User: The target is a GntR family transcriptional regulator from Pseudomonadota.

Target sequence: MHLHERAYVYLKELLLDGGLNPDEVISTDGVARALGISRAPVTDAVKRLTAEGFFVVMPQIGCRVVLPEPQEVADFYELFALNEAYVTRLAAERRSPVEARTFSRLVADLLRQARSAKPAAEHGPLLRQLNRSRHEAIHALARSPLNGRIVAALWDRSDFYIRLAFGRFMPPRAVIEVQAVIARAVVDGDGARAERETQRCLRELGAEAATRLAQRGAT

Starting binder: VKELFKETLEALKKSGNKPAYQFFFQAFKKHKDNDDDDDDDDDDEFEKDLVELAEMLLKQAKEQ

Backbone model:
Amino acid sequence: MHLHERAYVYLKELLLDGGLNPDEVISTDGVARALGISRAPVTDAVKRLTAEGFFVVMPQIGCRVVLPEPQEVADFYELFALNEAYVTRLAAERRSPVEARTFSRLVADLLRQARSAKPAAEHGPLLRQLNRSRHEAIHALARSPLNGRIVAALWDRSDFYIRLAFGRFMPPRAVIEVQAVIARAVVDGDGARAERETQRCLRELGAEAATRLAQRGAT
Amino acid sequence: VKELFKETLEALKKSGNKPAYQFFFQAFKKHKDNDDDDDDDDDDEFEKDLVELAEMLLKQAKEQ
């Protein structure tokens, strides 16, 4: 793995799994020391993450973690819900019988693990990985590579907003149960239900995240 | 069978189809983790599905 990619992955995992707070100032020197590398690949990684909307550049100082406005988060989830719902509809419409059986077994296991995880901060990275495995399986069944890349980036931003709003990646139990409904719709080839339930779930998650973020800013 | 699964993962990695790679990898990992369970009938049926899936994915990757 190239050094700039190592720095990018390191910083992104901190953003998504913990270790970086909103408005926290990031020193490129500090990251370079932590990784045992020079500053140049760290600067490249910060530039990339800034372009992706995770940092704000602070000239002569470094960068800081973005703190989005609650309305910006709500607006993002409306767009995200539409896009992920469409891809999930495609998955339901395009899956083959063997894909449906394999998907059903995999998602049942992923949801079982998610239900068993205690609501504790140290379980955030596991819960995020389980959710990533779930939507990547959906994206595989959709067979729409360009749209798959688009929604994958939206999932990264969603993970970032969830961490900011809730402190850790800890999806509400209600979200886990809707994910089971969505998975059933995909297995059954029910594109309309897959689309509807996905859109509803993500819109509701976005409203909750925006509310939590507004409350954290008020305190 | 193990060689088919490894060939499938290699082909998917080379194709750049990340969702398909991750889907198959996670399914393969789930099968491997369950290999120690008492329920041999469920493992056999899952393996048959994985073989069918691998053959389908290899064909799709070759057409890319």
């Amino acid at each position: 793995m190239h050094l700039h990619e190592r720095a990018y992955v390191y910083l992104k995992e901190l953003l998504l799994d913990g270790g970086l707070n909103p408005d926290e100032v990031i020193s490129t020197d500090g990251v370079a020391r932590a990784l045992g590398i020079s500053r140049a690949p760290v600067t490249d990684a910060v530039k990339r993450l800034t372009a992706e909307g995770f940092f704000v550049v602070m000239p002569q100082i470094g960068c800081r973690v973005v703190l989005p406005e609650p309305q910006e988060v709500a607006d993002f989830y409306e767009l995200f819900a539409l896009n992920e719902a469409y891809v999930t509809r495609l998955a339901a419409e395009r899956r083959s019988p063997v894909e449906a059986r394999t998907f059903s077994r995999l998602v049942a296991d992923l949801l079982r693990q998610a239900r068993s995880a205690k609501p504790a901060a140290e379980h955030g990275p596991l819960l995020r990985q389980l959710n990533r495995s779930r939507h990547e399986a959906i994206h595989a069944l959709a067979r729409s590579p360009l749209n798959g890349r688009i929604v994958a980036a939206l999932w990264d931003r969603s993970d970032f907003y969830i961490r900011l709003a809730f402190g850790r990646f800890m999806p509400p139990r209600a979200v886990i149960e809707v994910q089971a409904v969505i998975a059933r719709a995909v297995v059954d080839g029910d594109g309309a239900r897959a689309e509807r339930e996905t859109q509803r779930c993500l819109r509701e998650l976005g409203a909750e995240a925006a509310t939590r973020l507004a409350q954290r800013g008020a305190t | 069978v193990k060689e088919l699964f490894k060939e499938t993962l290699e082909a998917l990695k080379k194709s750049g189809n990340k969702p398909a790679y991750q889907f198959f990898f996670q399914a393969f990992k789930k099968h491997k983790d369950n290999d120690d369970d008492d329920d041999d009938d469920d493992d056999d049926e899952f393996e048959k599905d994985l073989v069918e899936l691998a053959e389908m994915l290899l064909k799709q990757a070759k057409e890319q």

These structures and binding effects are model predictions, so experiments might show something different.

How does K30E+M56Y+Q60E fare? Binder Lys30 forms a salt bridge with target Asp109, Met56 touches target Glu99, and Gln60 grazes target Arg143.

Expert: Predicted affinity falls sharply. Tyr56 adds target Ser96 and Val98, and Glu60 pairs with Arg143, but Glu30 faces Asp109 and binder Asp42 loses target Arg105. Repulsion and lost salt bridges probably outweigh the gains.

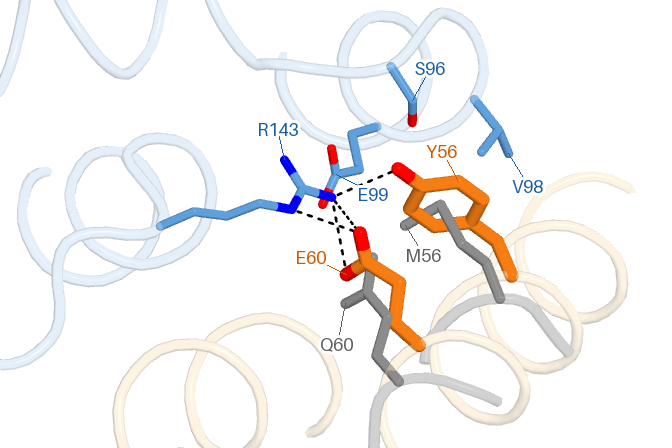
M56Y+Q60E, with old side chains gray, new ones orange, and target Ser96, Val98, Glu99 and Arg143 blue. These views use one predicted model apiece and draw its polar contacts as dashes; some don't hold up in repeat predictions, and the text doesn't count them.

User: What about K30V+E45W+L53M? Besides Lys30's bridge, Glu45 grazes target Arg105, and Leu53 meets target Val98 and Thr102.

Expert: Predicted affinity holds level, so the starting design stays. Val30 touches target Asp109 and Met53 adds target Glu99, while Trp45 finds no lasting partner. Extra packing may offset the bridges lost at binder positions 30 and 42.

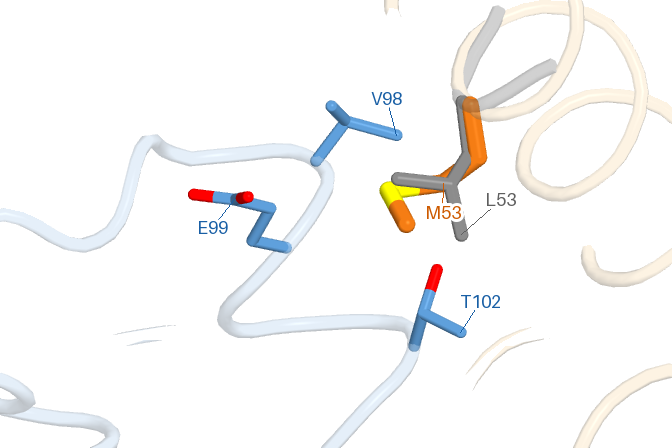
L53M beside target Val98, Glu99 and Thr102.

User: And F23R+E45W? Phe23 sits among target Thr102, Phe103, Leu106, Ala137, Ala140 and Leu141, while Glu45 skims target Arg105.

Expert: This mutant comes out far behind in the prediction and cannot be placed reliably. Putting a charge into that largely hydrophobic pocket is the likely cost.

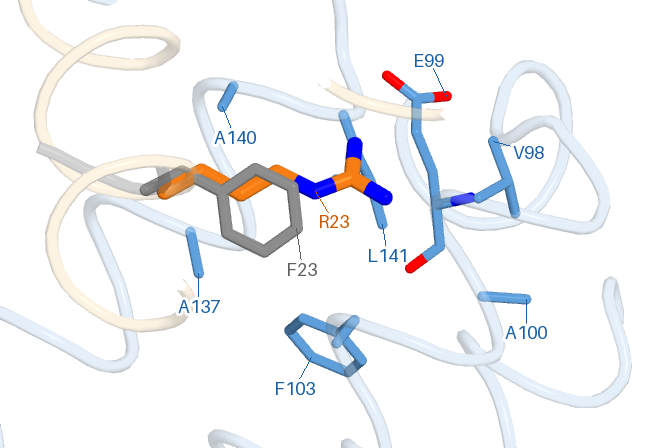
F23R overlaid on the earlier pose, near target Phe103, Ala137, Ala140 and Leu141.

User: In D42A+F46G+Q60I, Asp42 and Phe46 start against target Arg105, and Gln60 near target Arg143. What happens?

Expert: The swaps are expected to hurt badly. None of the new residues holds a contact. Binder Asp49 picks up Arg105, apparently too little compensation, and glycine may also destabilize the helix.

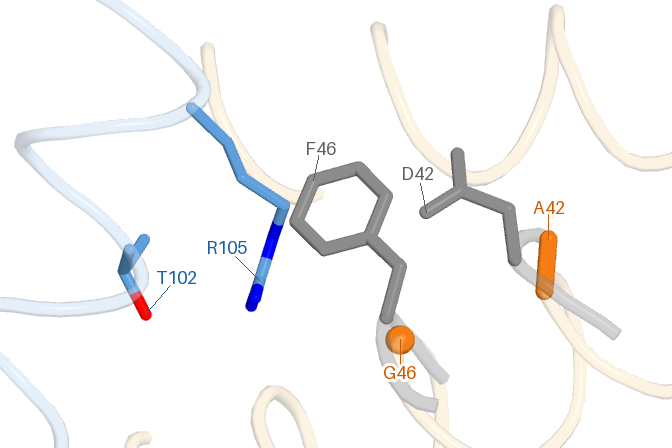
D42A+F46G beside target Thr102 and Arg105.

User: How about Q26A+D49E? Gln26 touches target Leu106, and Asp49 pairs with target Arg101.

Expert: Predicted affinity falls. Ala26 keeps Leu106, while Glu49 hydrogen-bonds to target Thr102 and moves its bridge to target Arg105. These contacts don't readily explain the drop.

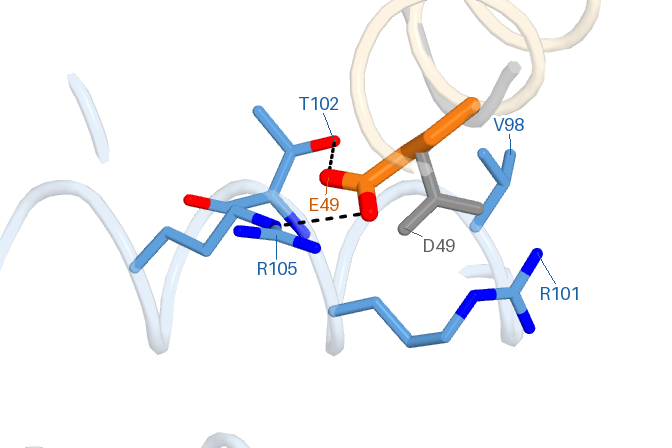
D49E beside target Val98, Arg101, Thr102 and Arg105.

User: And P19K+L53V? Pro19 rests on target His139 and Ala140, and Leu53 on target Val98 and Thr102.

Expert: The calculation strongly disfavors it, and no dependable binding arrangement emerges. Lysine's charge may be unwelcome there, or valine too short for its patch.

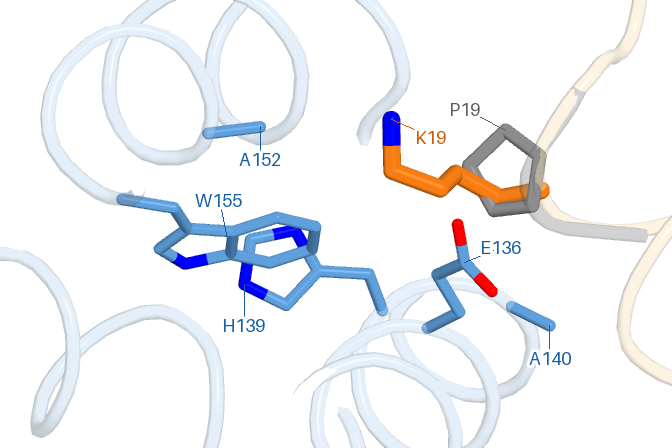
P19K beside target Glu136, His139 and Ala140.

User: What does F23I+F46Y+E52H do? Phe23 fills the pocket, Phe46 touches target Arg105, and Glu52 meets target Val98 and Arg101.

Expert: It is expected to be a much weaker binder, with its placement uncertain. Branched isoleucine may fit the pocket poorly, and losing Glu52's salt bridge could contribute.

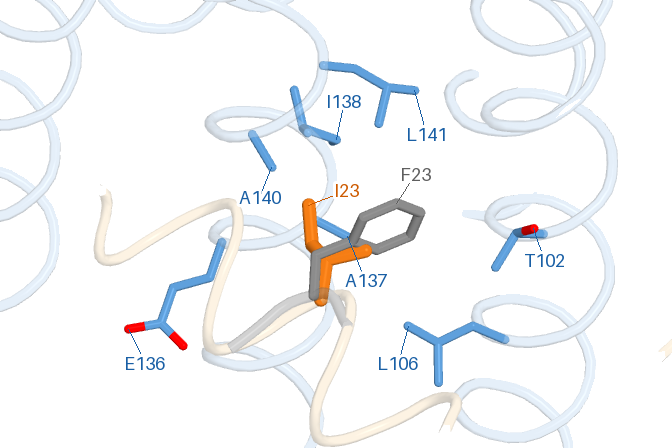
F23I overlaid on the earlier pose, near target Thr102, Leu106, Ala137 and Leu141.

User: What about Q26N+K30L? Gln26 touches target Leu106, and Lys30 pairs with target Asp109 close to target Arg112.

Expert: Predicted affinity rises, making this the best design so far. Asn26 keeps Leu106 and hydrogen-bonds to target Ser133. Leu30 lies against target Arg105, Leu106 and Asp109. The hydrogen bond, broader packing and relief from Arg112's repulsion may all contribute.

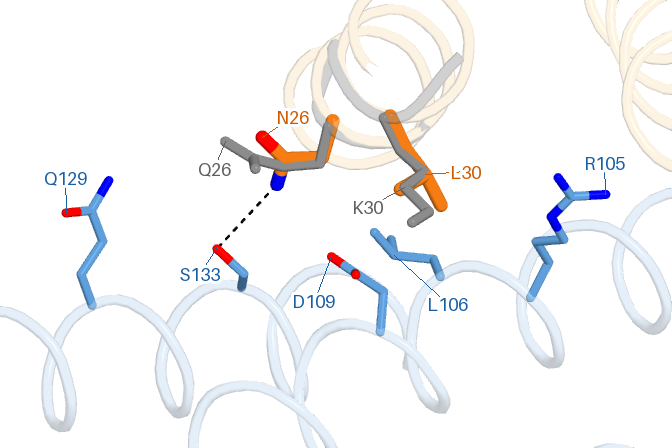
Q26N+K30L beside target Arg105, Leu106, Asp109 and Ser133.

User: Building on that, how does D33R+N34M+Q60E fare? Asp33 has no stable partner, Asn34 grazes target Arg105, and Gln60 skims target Arg143.

Expert: It comes out ahead in the prediction and becomes the best design so far. Arg33 bridges to target Asp109 despite nearby target Arg112, Met34 rests on Arg105, and Glu60 pairs with Arg143. Better charge matching at both ends of the site plausibly helps.

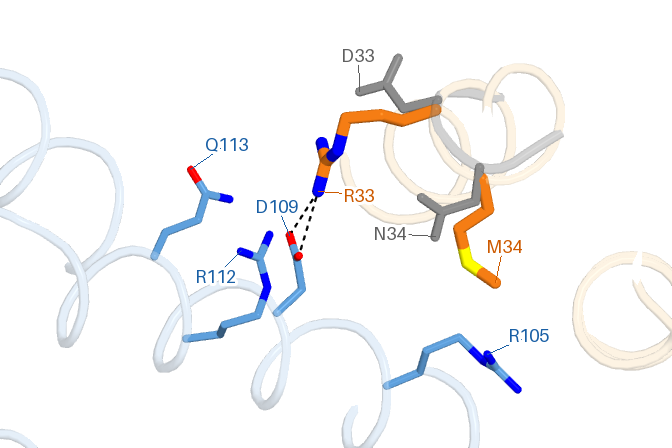
D33R+N34M beside target Arg105, Asp109, Arg112 and Gln113.

User: And K6E+P19F? Lys6 holds no target contact, while Pro19 touches target His139 and Ala140.

Expert: Predicted affinity hardly moves, so neither swap is kept. Glu6 stays unengaged, and Phe19 adds target Glu136, Gly148, Arg149 and Ala152. Why that brings no gain is unclear.

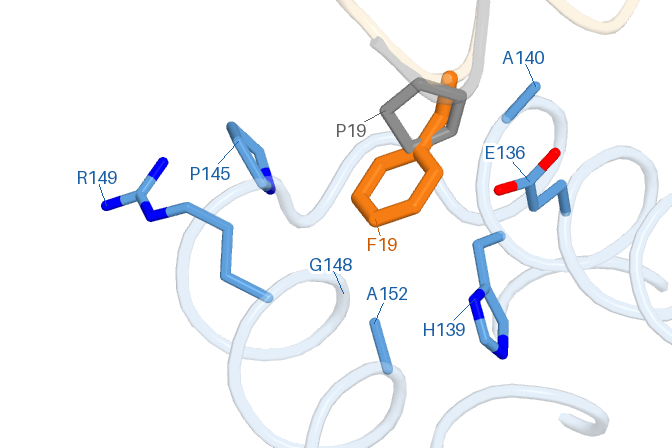
P19F beside target Glu136, His139, Ala140, Gly148, Arg149 and Ala152.

User: What of Q22H+F23Y+F46W? Gln22 touches target Glu136, Phe23 occupies the pocket, and Phe46 meets target Arg105.

Expert: The prediction is roughly a tie, and the best design so far stands. His22 hydrogen-bonds to Glu136, Tyr23 does so to target Thr102 and the Phe103 backbone, and Trp46 adds Thr102. Burying polar groups may cost what their bonds return.

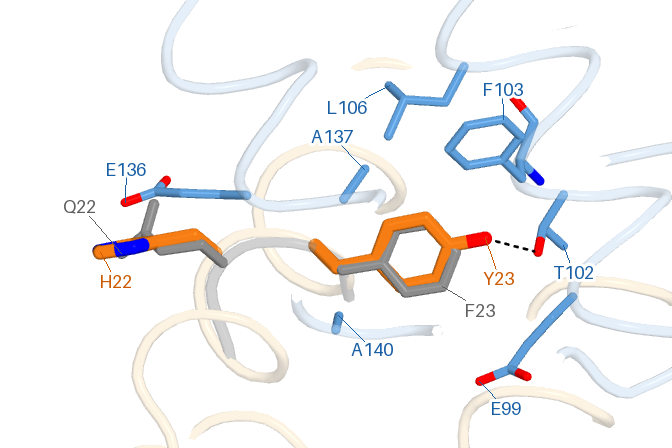
Q22H+F23Y beside target Thr102, Phe103 and Glu136.

User: How about A20L+D42N+D49R? Ala20 grazes target Ala140, while Asp42 and Asp49 pair with target Arg105 and Arg101, respectively.

Expert: Predicted affinity falls steeply. The binder shifts, with Leu20 against target Glu99, Thr102 and Phe103. Asn42 and Arg49 hold no contacts, and binder Glu52 loses Arg101. Removing acids and adding positive charge near the target's arginines probably hurts, though Leu20's bulk may too.

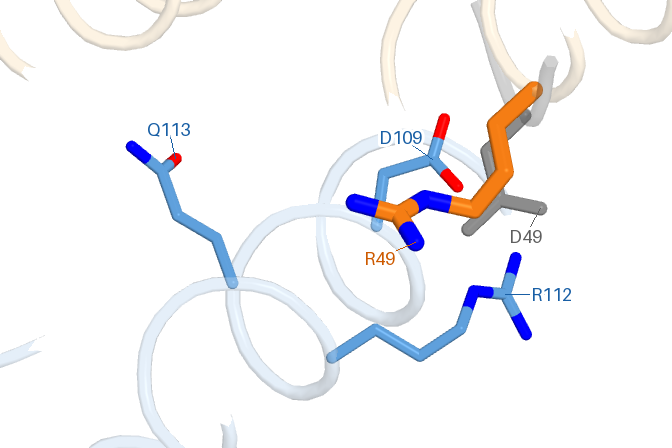
D49R with the old binder overlaid on the new pose, near target Asp109, Arg112 and Gln113.

User: And F23L+L30M+F46L? Phe23 fills the pocket, Leu30 touches target Arg105 and Asp109, and Phe46 shares Arg105.

Expert: This mutant is expected to be a weaker binder. Met30 and Leu46 retain those partners, but Leu23 reaches only target Ala137 and Ala140, suggesting an underfilled pocket.

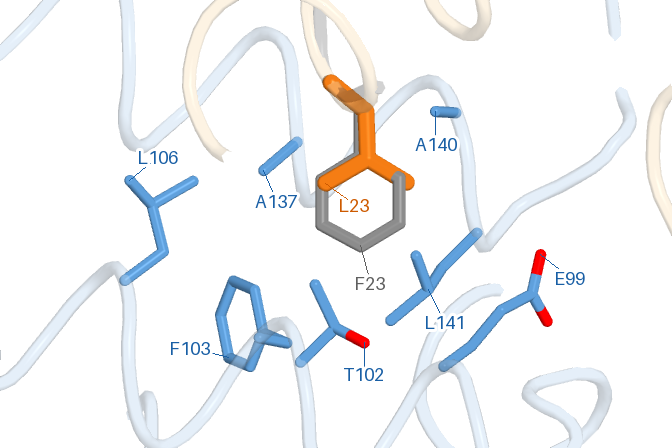
F23L beside target Phe103, Leu106, Ala137, Ala140 and Leu141.

User: What does L30Y+D42Q+E60K do? Leu30 meets target Arg105 and Asp109, while Asp42 and Glu60 bridge to target Arg105 and Arg143.

Expert: It is disfavored by the calculation. Tyr30 keeps only Asp109, Gln42 merely brushes Arg105, and Lys60 puts positive charge beside Arg143. Poorer charge pairing is a likely reason.

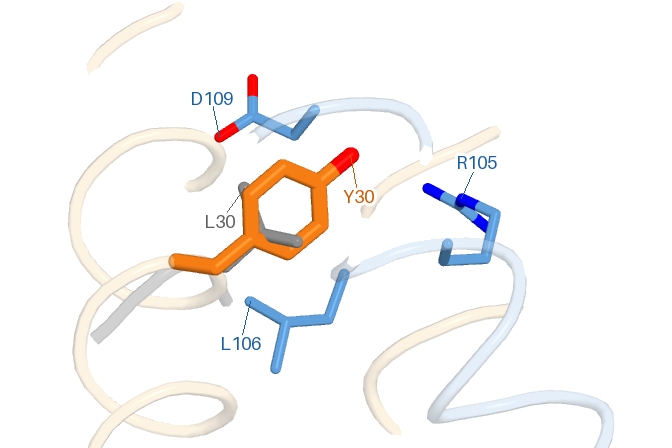
L30Y beside target Arg105, Leu106 and Asp109.

User: What about F23R+F46Q, replacing the binder's rings in the pocket and on target Arg105?

Expert: It lands far behind in the prediction, without a trustworthy pose. Both Arg23 mutants behave this way, suggesting that the pocket rejects the charge, although neither isolates the swap.

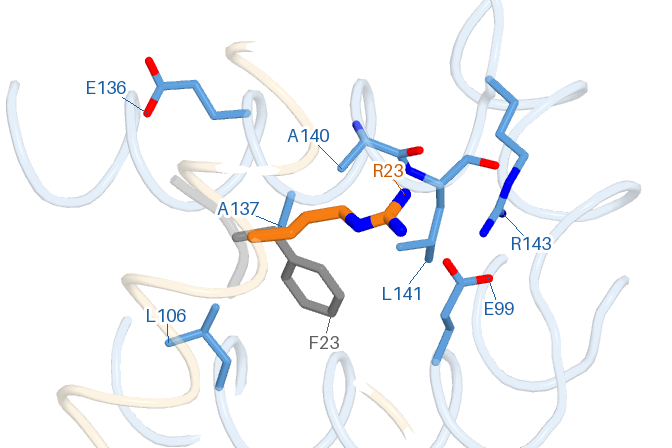
F23R overlaid on the earlier pose, near target Leu106, Ala137, Ala140 and Leu141.

User: And D42G+F46L+E60D? Asp42 and Phe46 engage target Arg105, and Glu60 pairs with target Arg143.

Expert: These swaps are expected to hurt. Leu46 still touches Arg105 and binder Asp49 gains a bridge to it, but Gly42 and Asp60 have no steady partners. Aspartate is probably too short to reach Arg143.

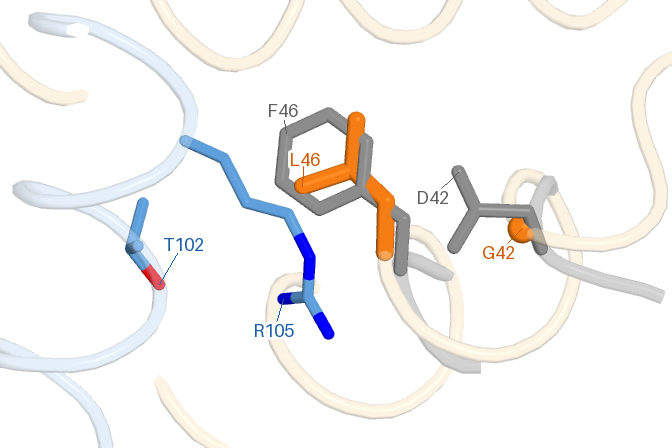
D42G+F46L beside target Thr102 and Arg105.

User: How does L30V+L57V+E60W fare? Leu30 touches target Arg105 and Asp109, Leu57 skims target Glu99 and Arg143, and Glu60 bridges to Arg143.

Expert: Predicted affinity falls a long way. Val30 trades Arg105 for target Leu106, Val57 loses touch, Trp60 only grazes Arg143, and binder Met56 leaves Glu99. The lost bridge and looser packing may share the blame.

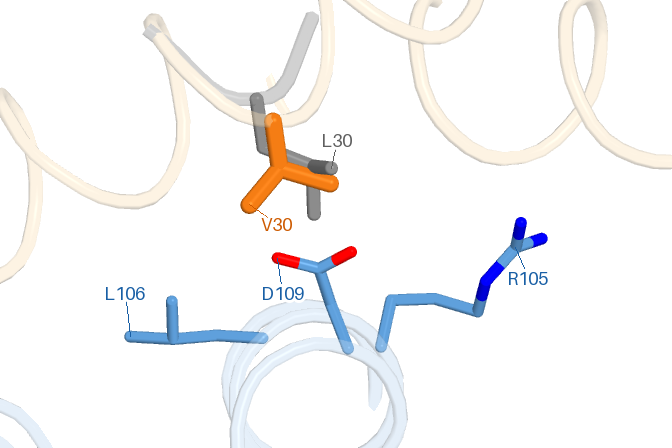
L30V beside target Arg105, Leu106 and Asp109.

User: What about P19F+A20Q? Pro19 rests on target His139 and Ala140, and Ala20 brushes Ala140.

Expert: Predicted affinity is about unchanged, so the swaps are not kept. Phe19 spreads onto target Glu136, Gly148 and Arg149, and Gln20 hydrogen-bonds to Ala140's backbone. Extra contact at this edge seems to add little.

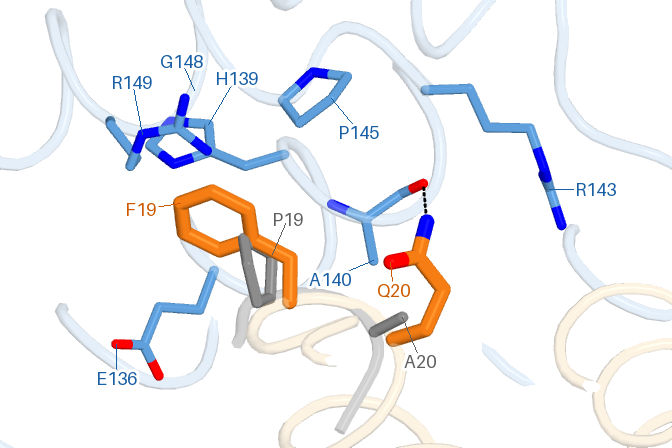
P19F+A20Q beside target Glu136, His139, Ala140, Gly148 and Arg149.

User: Which design is best overall?

Expert: The one carrying Q26N+K30L+D33R+N34M+Q60E, which is expected to be a much stronger binder than the starting design.

Final binder: VKELFKETLEALKKSGNKPAYQFFFNAFKLHKRMDDDDDDDDDDEFEKDLVELAEMLLKEAKEQ

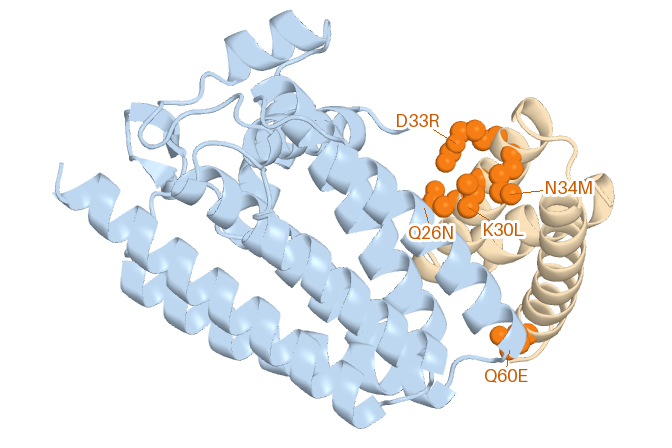
The final complex, with the target pale blue, the binder pale orange and side chains that differ from the start as orange spheres.

User: What does this target want from a binder?

Expert: The swaps come in groups, so individual roles are inferred. The predictions favor an aromatic ring at binder position 23, phenylalanine or apparently tyrosine, in the target's pocket around Phe103, Leu106 and Leu141.

They also favor acids facing the target's arginines: binder Asp42 at Arg105, Asp49 and Glu52 at Arg101, and the longer reach of glutamate at position 60 for Arg143. Binder Arg33 complements target Asp109, and Asn26 offers target Ser133 a hydrogen bond. Nonpolar Leu30, Met34 and Phe46 cover target Arg105, while Leu53 covers target Val98 and Thr102.

The calculation disfavors mutants with charged or smaller aliphatic residues at binder position 23, an acid at 30, glycine at 46, or positive charge at 49 or 60. Added bulk at 19 brings no predicted gain.